A minibinder against UDP-2,3-diacylglucosamine hydrolase

The binder covered a patch of the target where beta strands, their connecting loops and the ends of helices meet. The patch offered hydrophobic side chains to lean on, with acidic residues and exposed backbone around its rim. The target was the gammaproteobacterial UDP-2,3-diacylglucosamine hydrolase, an enzyme of lipid A synthesis, and the binder was a helical protein of 92 residues. Every structure and outcome here came from a prediction model, and no binding was measured.

Target sequence: MGFTYFIADLHLSEQRPEITALFLHFLAHDARDADALYILGDLFEIWLGDDIDSALTNDVATAIKALADSGVPCYYIHGNRDFMIGQQYSSKANMIILPEKHCVDLYGETVLLLHGDTLCTEDEAYQNYRRWVYKPWLRWLFLAMPKFIRGHIGNKIRSNSKAQSKQKQQYRKQIMDVYQPEVEQELLHFQVDTMIHGHTHRPNVHRFTLDGQAKTRIVLGDWYEQGSMLVVSAESKQLIEQPFLAT

Starting binder: SPMTDRQRFFALLRRHPELAEANFDLRKSVVENGISLSAPDLLRRFIALFRAARRGEGGSAEDDMRAVLGSNPEARAAFERFRRALRAALAQ

Backbone model:
């Protein structure tokens, strides 16, 4: 009996090696029996370009590639923290970048996949920010900067995150939730009954009715305090947690 | 103990970088061209193609893949490159 893994919001960084350790373990063990792995964004805390290497990004690419080469196809949707990931990194990891909203057949059901940030339409400041930074020419201009400038920006962001780790955890729990009418509009537009997304850090299975039809919205958890994944089979869709490795 | 066809297919990809590249390009082309084909179904079709090619058979697995890809020229070209790379890898 086959199953598929869905994860998001790992926010991998050098400051939290225990998250990386659990992820590498998951790729080497739990994920090897799956039919596929889907990463619905924010795999990394920050991404400054495919041309900036680190031990972290190389170890992760090697591990994802090893999983994919063992027979488990790997897919990725951009998140708001790592939308700069491009074809050089995805090819290195042997994972396929999906469109930001993608329908997939899961054991006979068509399901909508997305990161989830576009569902938070009442956060007007974020949606305006997103509209600008996702413009291809702005992304191109940022990536045209010398690596050392982009690296300096990244180091500054990382040092601020370390100093505010507890405050950042509280902020993540205060991330604006989805706007339900936008959720319903996406389900109607894509003609599906189920969506899977992350971003909001509010893992749950939401069931509701739209125009007399049962709908389901599944929210993936983050990895800040534990591993979190959705397991989908022909028989069930279950959110599960995995503690960090001992030590 | 004998390897499964899935294990044999992925072992072949690891030994033949040109085949692995053609496989990746075909998977990417399916996504980029909006072809409605799930990851499990695509994998099942790769295993069927591998099995048929290993036996020296043509025909139904290749025709089934062409039918699913439709008339999309980029996806069809990626498939034919994969098919030729697969046959070349098995001939070695």
């Amino acid at each position: 009996m086959g199953f598929t893994y869905f994860i998001a919001d790992l926010h991998l960084s050098e400051q939290r090696p225990e998250i990386t350790a659990l992820f590498l373990h998951f790729l080497a063990h739990d994920a090897r029996d799956a039919d596929a792995l889907y990463i619905l964004g924010d795999l990394f805390e920050i991404w400054l370009g495919d041309d900036i290497d680190s031990a972290l990004t190389n170890d992760v690419a090697t591990a994802i590639k090893a999983l994919a080469d063992s027979g488990v196809p790997c897919y990725y949707i951009h998140g708001n923290r790592d939308f700069m990931i491009g074809q050089q990194y995805s090819s290195k990891a042997n994972m396929i970048i999906l469109p930001e909203k993608h329908c997939v057949d899961l054991y006979g059901e068509t399901v909508l996949l997305l990161h989830g940030d576009t569902l938070c339409t009442e956060d007007e400041a974020y949606q305006n920010y997103r509209r600008w930074v996702y413009k291809p020419w702005l992304r191109w201009l940022f990536l045209a900067m010398p690596k050392f400038i982009r690296g300096h920006i990244g180091n500054k962001i990382r040092s601020n995150s370390k100093a505010q780790s507890k405050q950042k955890q509280q902020y993540r729990k205060q991330i604006m939730d989805v706007y339900q009418p936008e959720v319903e509009q996406e389900l109607l537009h894509f003609q599906v009954d189920t969506m899977i997304h992350g971003h909001t850090h509010r893992p749950n299975v939401h069931r509701f009715t739209l125009d007399g039809q049962a709908k389901t919205r599944i929210v993936l958890g983050d990895w800040y305090e534990q591993g979190s994944m959705l397991v989908v089979s022909a028989e069930s869709k279950q959110l599960i947690e995995q503690p960090f490795l001992a030590t | 103990s004998p390897m499964t066809d899935r294990q044999r297919f992925f072992a072949l990809l690891r030994r033949h970088p040109e085949l692995a590249e053609a496989n990746f390009d075909l998977r990417k082309s399916v996504v980029e061209n909006g072809i409605s084909l799930s990851a499990p179904d695509l994998l099942r079709r790769f295993i069927a193609l591998f099995r048929a090619a290993r036996r020296g058979e043509g025909g139904s697995a290749e025709d089934d893949m062409r039918a699913v890809l439709g008339s999309n020229p980029e996806a069809r070209a990626a498939f034919e490159r994969f098919r030729r790379a697969l046959r070349a890898a098995l001939a070695q």

At the start, the binder's first helix lay against target Asp69 and Gly71, its second ran across target Asn94, Ile96 and Leu98, and its third began beside target Tyr75. Each trial altered the template, meaning the best design so far, and was compared with it. Changes always refer to the binder.

Trial 1 made R27Y and K28Q in the second helix. Arg27 had hydrogen-bonded to target Asn94 and rested on Ile96, while Lys28 only grazed target Gln87 and Ile96. Predicted binding was reduced, and the model could not place the variant with confidence. Losing a hydrogen bond or two positive charges might have mattered, but the effects could not be separated.

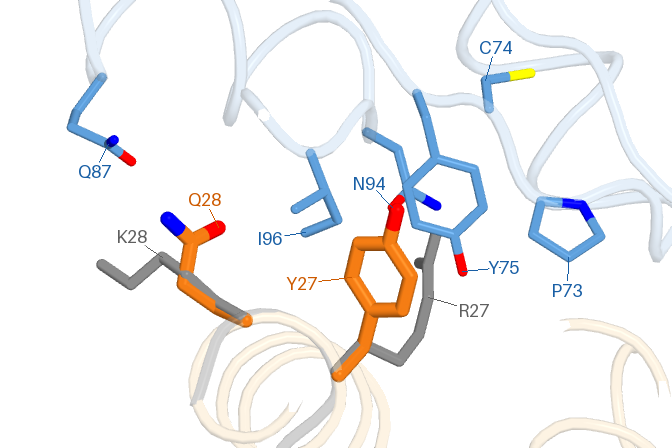
R27Y and K28Q are overlaid on the earlier pose near target Gln87, Asn94 and Ile96, with old side chains gray, new ones orange and target residues blue. Throughout, dashed lines are the polar contacts of just the one model drawn; some don't hold up in repeat predictions, and the text doesn't count them.

Trial 2 combined R6W, F10N and R27L. Arg6 had donated a hydrogen bond to the backbone of target Gly71, Phe10 had lain against target Asp69 and Gly71, and Arg27 had its contacts with target Asn94 and Ile96. The variant was a poorer predicted binder, with no reliable pose. Replacing two flexible hydrogen-bond donors and an aromatic ring may have disturbed both helices at once.

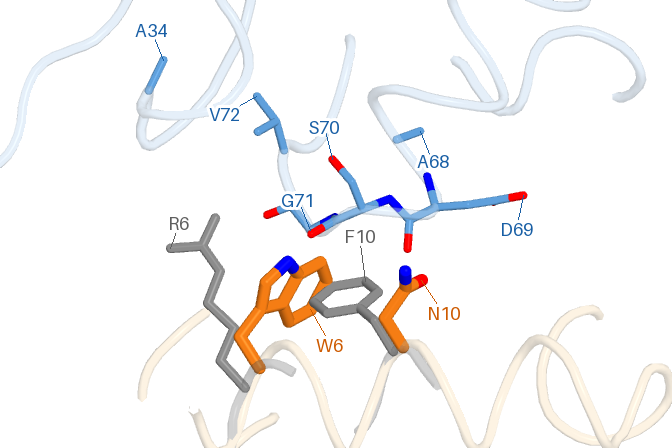
R6W and F10N are superimposed on the earlier pose beside target Asp69, Ser70 and Gly71.

In trial 3 the changes were R6K, F24L and A39L. Arg6 had bonded to target Gly71, Phe24 had covered target Ser91, Asn94 and Ile96, and Ala39 had touched target Tyr75. The set was computed to be unfavorable, and its placement was uncertain. Leucine offers less surface than phenylalanine and needs more room than alanine, so either substitution could have spoiled the fit.

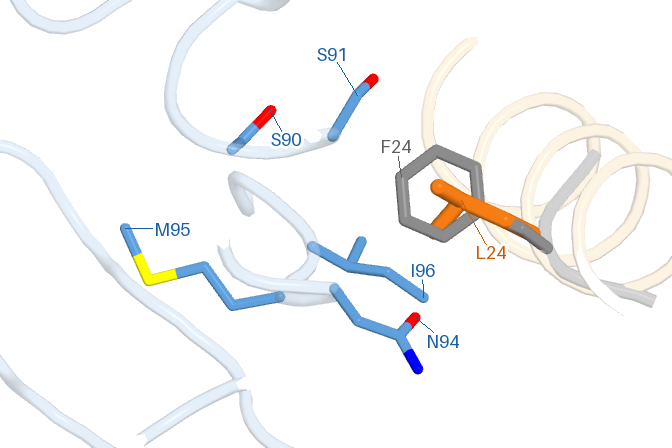
F24L is shown with target Ser91, Asn94 and Ile96.

Trial 4 brought together R6Q, E32K and A39W. Arg6 had reached the backbone of target Gly71, Glu32 had brushed target Gln87, and Ala39 had sat against target Tyr75. This design was inferior by the score and lacked a dependable pose. Tryptophan may have been too bulky for position 39, although two changes of charge came with it.

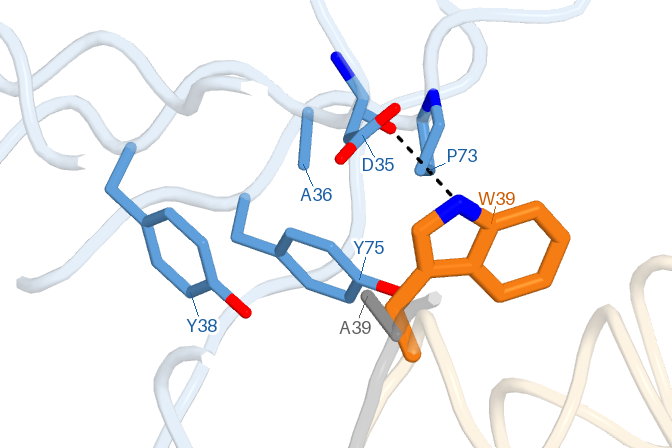
A39W is shown among target Ala36, Tyr38 and Tyr75.

Trial 5 took E32K alone, reversing the charge of a residue at the fringe of the second helix that scarcely met target Gln87. It was predicted to weaken binding, and no trustworthy pose emerged. So faint a contact did not explain the result. It did mean that E32K could have accounted for trial 4 without any help from the tryptophan.

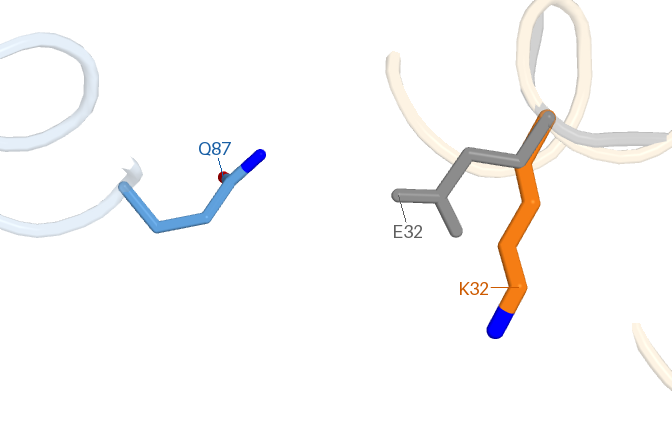
E32K is overlaid on the earlier pose next to target Gln87.

Trial 6 introduced R6N, S38K and L43Q. Arg6 had bonded to target Gly71, Ser38 in the loop before the third helix had rested on target Asp105, and Leu43 had skimmed target Gly71. Predicted binding fell, and the position of the binder was unresolved. A lysine near an aspartate can look attractive, but any such benefit was not enough in this combination. The starting design was still the template.

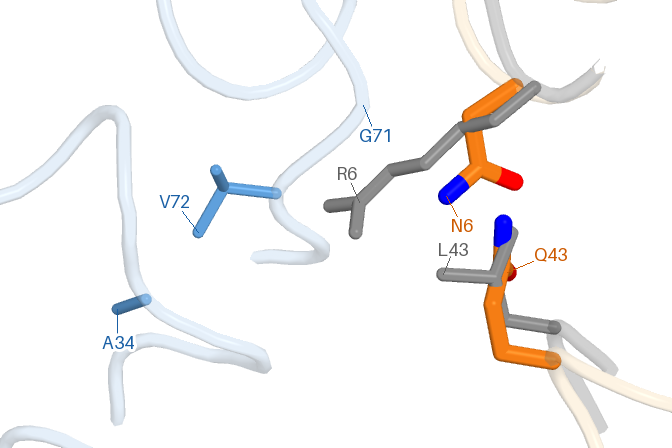
R6N and L43Q are laid over the earlier pose near target Ala34, Gly71 and Val72.

Trial 7 made the single change K28N, where the lysine had only lightly touched target Gln87 and Ile96. The change was computed to be favorable, and the variant became the template. Asn28 formed a hydrogen bond to target Gln87, as did the binder's Glu32, and binder Val31 added a contact with target Pro99. Two amides can pair as donor and acceptor, and this pairing probably helped settle the second helix.

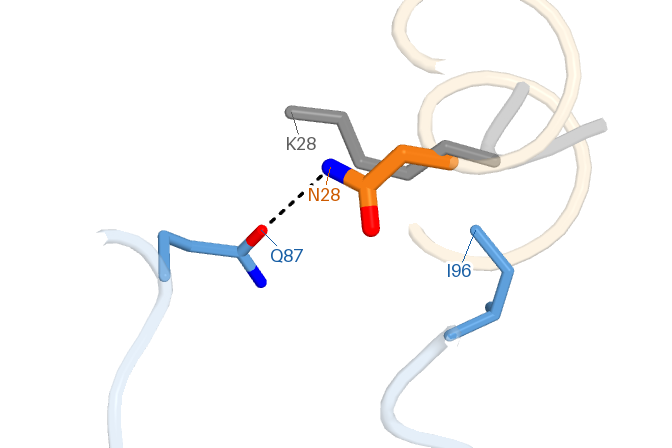
K28N is shown with target Gln87 and Ile96.

Trial 8 paired R14E with V31F. Arg14 in the first helix had lain against target Asp69 and bonded to its backbone, and Val31 had nestled against target Ile96, Leu98 and Pro99. The result was a much poorer predicted binder that the model could not dock convincingly. Glutamate cannot donate that hydrogen bond and would bring negative charge toward an aspartate, while phenylalanine may have overfilled the valine's space. Either could have been responsible.

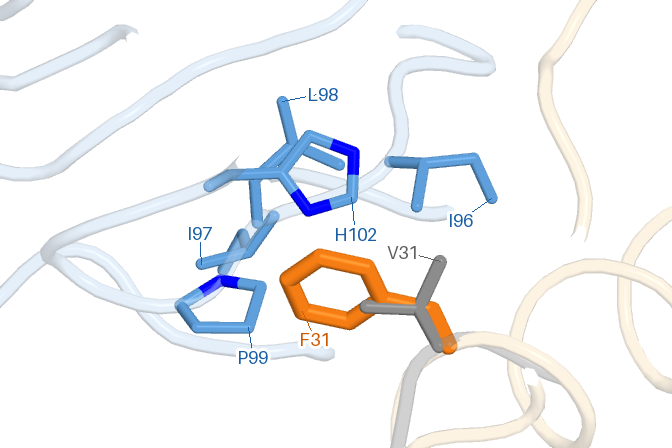
V31F is superimposed on the earlier pose among target Ile96, Leu98 and Pro99.

Trial 9 made V31A by itself, trimming the side chain that met target Ile96, Leu98 and Pro99. Predicted binding was sharply reduced, again without a credible pose. Because nothing else changed, this was direct evidence that the model depended on Val31. Its two methyl groups probably filled a shallow hydrophobic hollow that alanine could not reach.

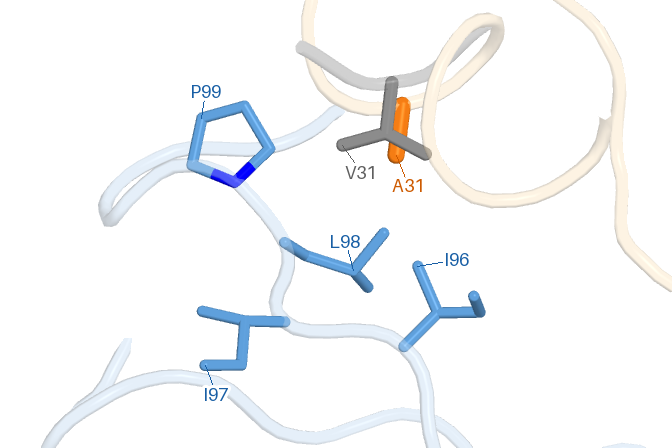
V31A is shown with target Ile96, Leu98 and Pro99.

Trial 10 combined L13V, N28K and A39P. Leu13 had no consistent contact with the target, Asn28 had bonded to target Gln87, and Ala39 had touched target Tyr75. The variant was far superior by the score, and all three changes entered the template. Pro39 lay against both Ala36 and Tyr75 of the target. The restored Lys28 kept a bond to target Gln87 and leaned on Ile96, while Val13 made no lasting contact.

The rest of the interface adjusted too. Binder Arg27 left target Asn94 and Ile96 for Pro73, Phe10 gained target Ser70, Phe24 gained target Met95, and Arg14 lost its bond to target Asp69. Proline suits the start of a helix and stacks well on aromatic rings, making it a plausible contributor, though its share was never isolated.

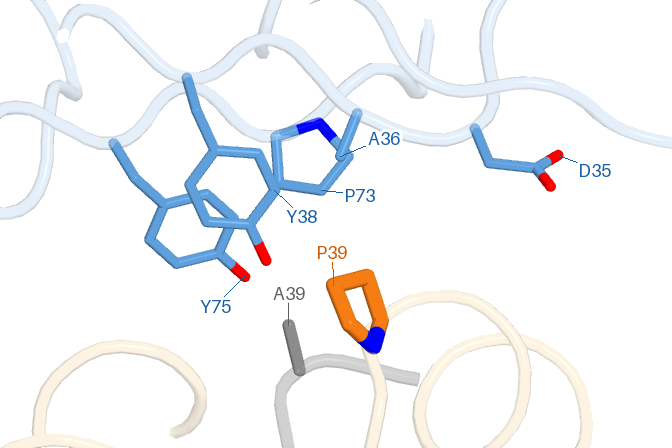
A39P is shown with target Ala36, Tyr38 and Tyr75.

Trial 11 made F10L, L43M and A88R. Phe10 had covered target Ser70 and Gly71, whereas neither Leu43 nor Ala88, in the fifth helix, touched the target consistently. Together they were predicted to weaken binding greatly. Leu10 retained only target Gly71, Met43 grazed target Asp35 and Gly71, and Arg88 made no stable contact. Binder Arg6 traded target Gly71 for the backbone of Asp33 and Ala34 and a salt bridge with Asp35. Binder Arg14 came off target Asp69, and Phe24 off target Ser91. This mixture of gains and losses did not explain so large a drop.

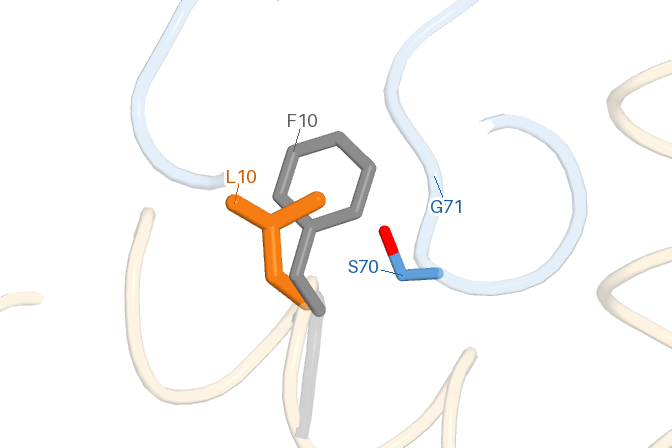
F10L is shown beside target Ser70 and Gly71, with the old binder laid onto the new pose.

Trial 12 comprised F10T, R27V and K28F. Phe10 had rested on target Ser70 and Gly71, Arg27 on target Pro73, and Lys28 on target Ile96 while bonding to Gln87. The combination was computed to be strongly unfavorable, and no well-defined pose was found. Threonine and valine are short, beta-branched residues that favor helices less, and phenylalanine cannot replace lysine's hydrogen bond, so several causes were possible.

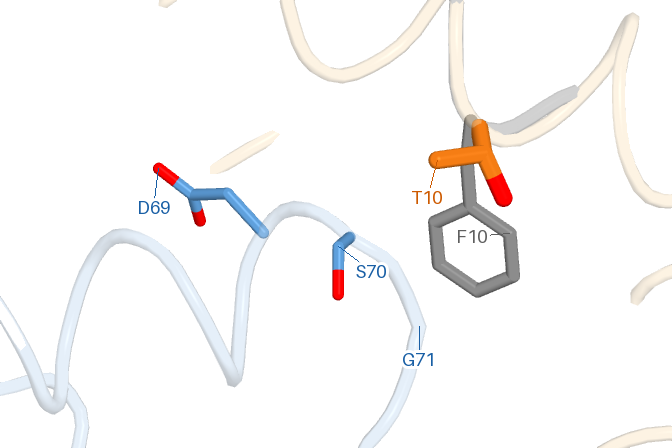
F10T is overlaid on the earlier pose near target Asp69, Ser70 and Gly71.

Trial 13 joined R27F, at the residue touching target Pro73, with L43M, at one with no regular target contact. The design was far inferior by the score. The binder moved, putting Phe27 on target Trp132, Val133 and Leu138 and Met43 on target Trp137, and the first helix lost contacts with target Asp69, Ser70 and Gly71. The added hydrophobic surface may have made a competing greasy patch more attractive to the model.

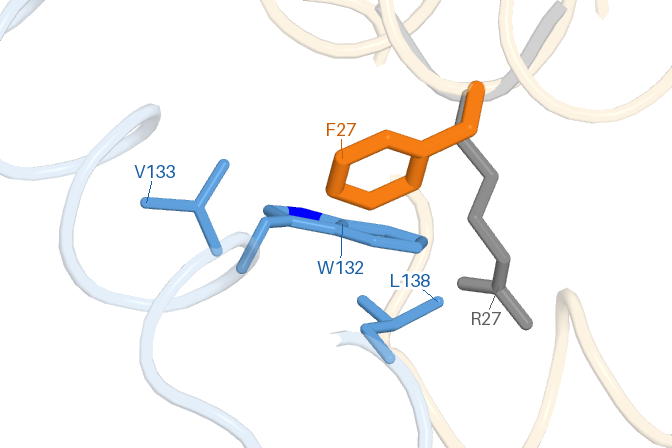
R27F is shown with target Trp132, Val133 and Leu138, with the old binder laid onto the new pose.

Trial 14 combined F10L and R27F, replacing the phenylalanine over target Ser70 and Gly71 and the arginine against target Pro73. Predicted binding was improved, and the pair was carried forward. Phe27 stayed on target Pro73, a natural partner for an aromatic ring, while Leu10 only brushed target Ser70 and Gly71. Binder Arg6 left target Gly71 to bond with the Asp33 backbone and form a salt bridge with Asp35. Binder Arg14 exchanged target Asp69 for the backbone of Arg32, and Phe24 lost target Ser91.

Arg6 had moved similarly in trial 11, suggesting that the smaller residue at position 10 allowed the shift. Both changes had earlier appeared in poorer designs that contained L43M. That cast suspicion on the methionine, although the two changes might instead have needed each other.

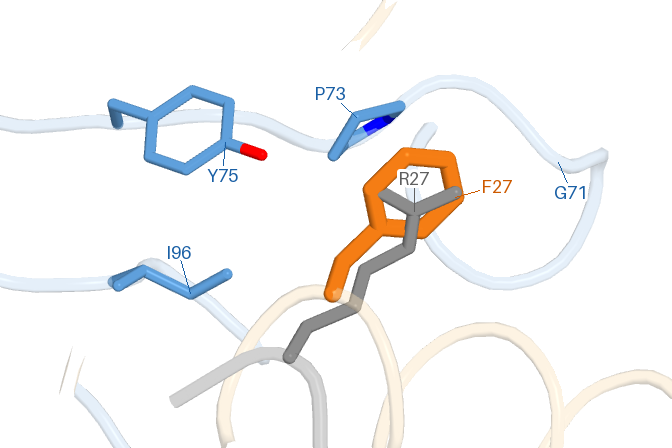
R27F is shown with target Pro73, Tyr75 and Ile96.

Trial 15 made A20S, E21K and S38G. Ala20 had touched target Asp69, Glu21 had no persistent target contact, and Ser38 had lain on target Asp105 and bonded to its backbone. The variant was a better predicted binder and became the template. Ser20 hydrogen-bonded to the backbone of target Asp69, Lys21 made no steady contact, and Gly38 barely reached target Val104 and Asp105. Binder Pro40 gained target Leu106, and Arg6 added a bond to the backbone of target Ala34. The new hydroxyl, a more pliable loop or added positive charge near an acidic rim could each have helped.

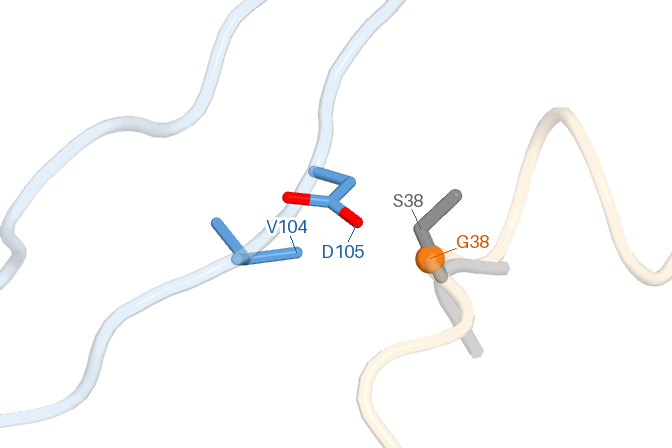
S38G is shown with target Val104 and Asp105.

Trial 16 applied V13T, R14L and S20Y. Val13 had skimmed target Asp69, Ser70 and Gly71. Arg14 had rested on target Ser70 and bonded to the backbones of Ser70 and Arg32, despite the latter's like charge, and Ser20 had bonded to target Asp69. Predicted binding was greatly reduced, and the model settled on no firm pose. Leucine's side chain cannot make hydrogen bonds, and tyrosine would hold its hydroxyl much farther out than serine, so this polar edge probably came undone.

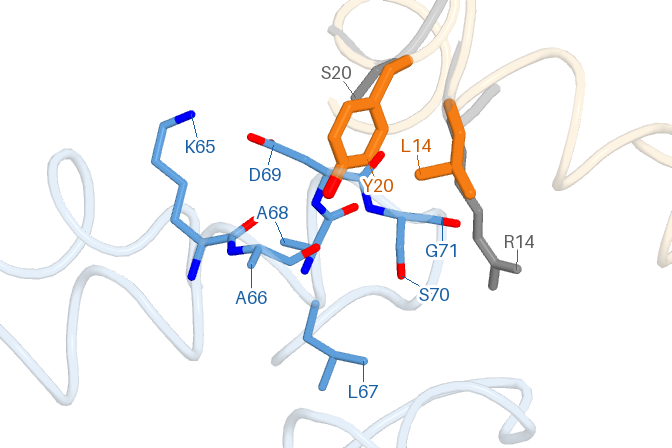
S20Y and R14L are superimposed on the earlier pose near target Ala68, Asp69 and Ser70.

The best design overall came from trial 15. It carried F10L, L13V, A20S, E21K, R27F, S38G and A39P, had a confidently modelled interface, and was a far better predicted binder than the starting design.

Final binder: SPMTDRQRFLALVRRHPELSKANFDLFKSVVENGISLGPPDLLRRFIALFRAARRGEGGSAEDDMRAVLGSNPEARAAFERFRRALRAALAQ

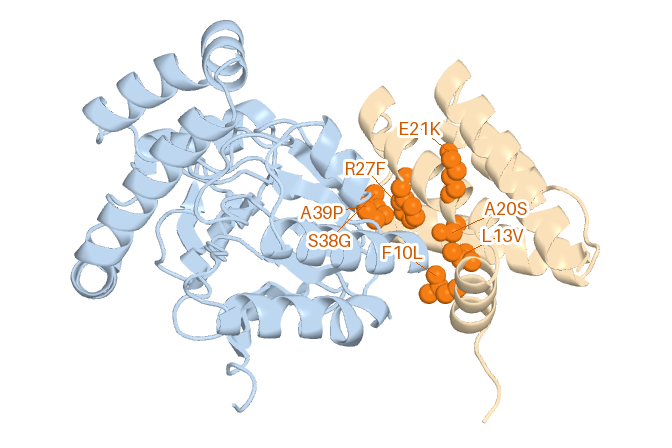
The final complex is shown with the target pale blue, the binder pale orange and the side chains that differ from the start as orange spheres.

For this target, the predictions favored a hydrophobic center held by polar contacts at the rim. The best-supported requirement was a compact, branched side chain like Val31 against target Tyr75, Ile96 and Leu98. Around it, binder Phe24 covered target Asn94 and Ile96, Lys28 leaned on target Ile96, and Phe27 met target Pro73. Pro39 fitted against target Ala36, Tyr38 and Tyr75, and Pro40 against target Asp35, Leu106 and Tyr107. At the rim, the favored design used hydrogen-bond donors: Arg6 for target Asp35 and the backbone before it, Arg14 for the backbones of target Arg32 and Ser70, and Ser20 for that of target Asp69. Leucines at binder positions 10 and 43 lay on target Gly71 and Asp35, respectively.

The predictions argued most directly against alanine at binder position 31 and lysine at 32. On weaker evidence, drawn from combined changes, they also disfavored replacing Arg6 or Arg14, placing bulky side chains at 20, 31 or 39, and putting methionine at 43.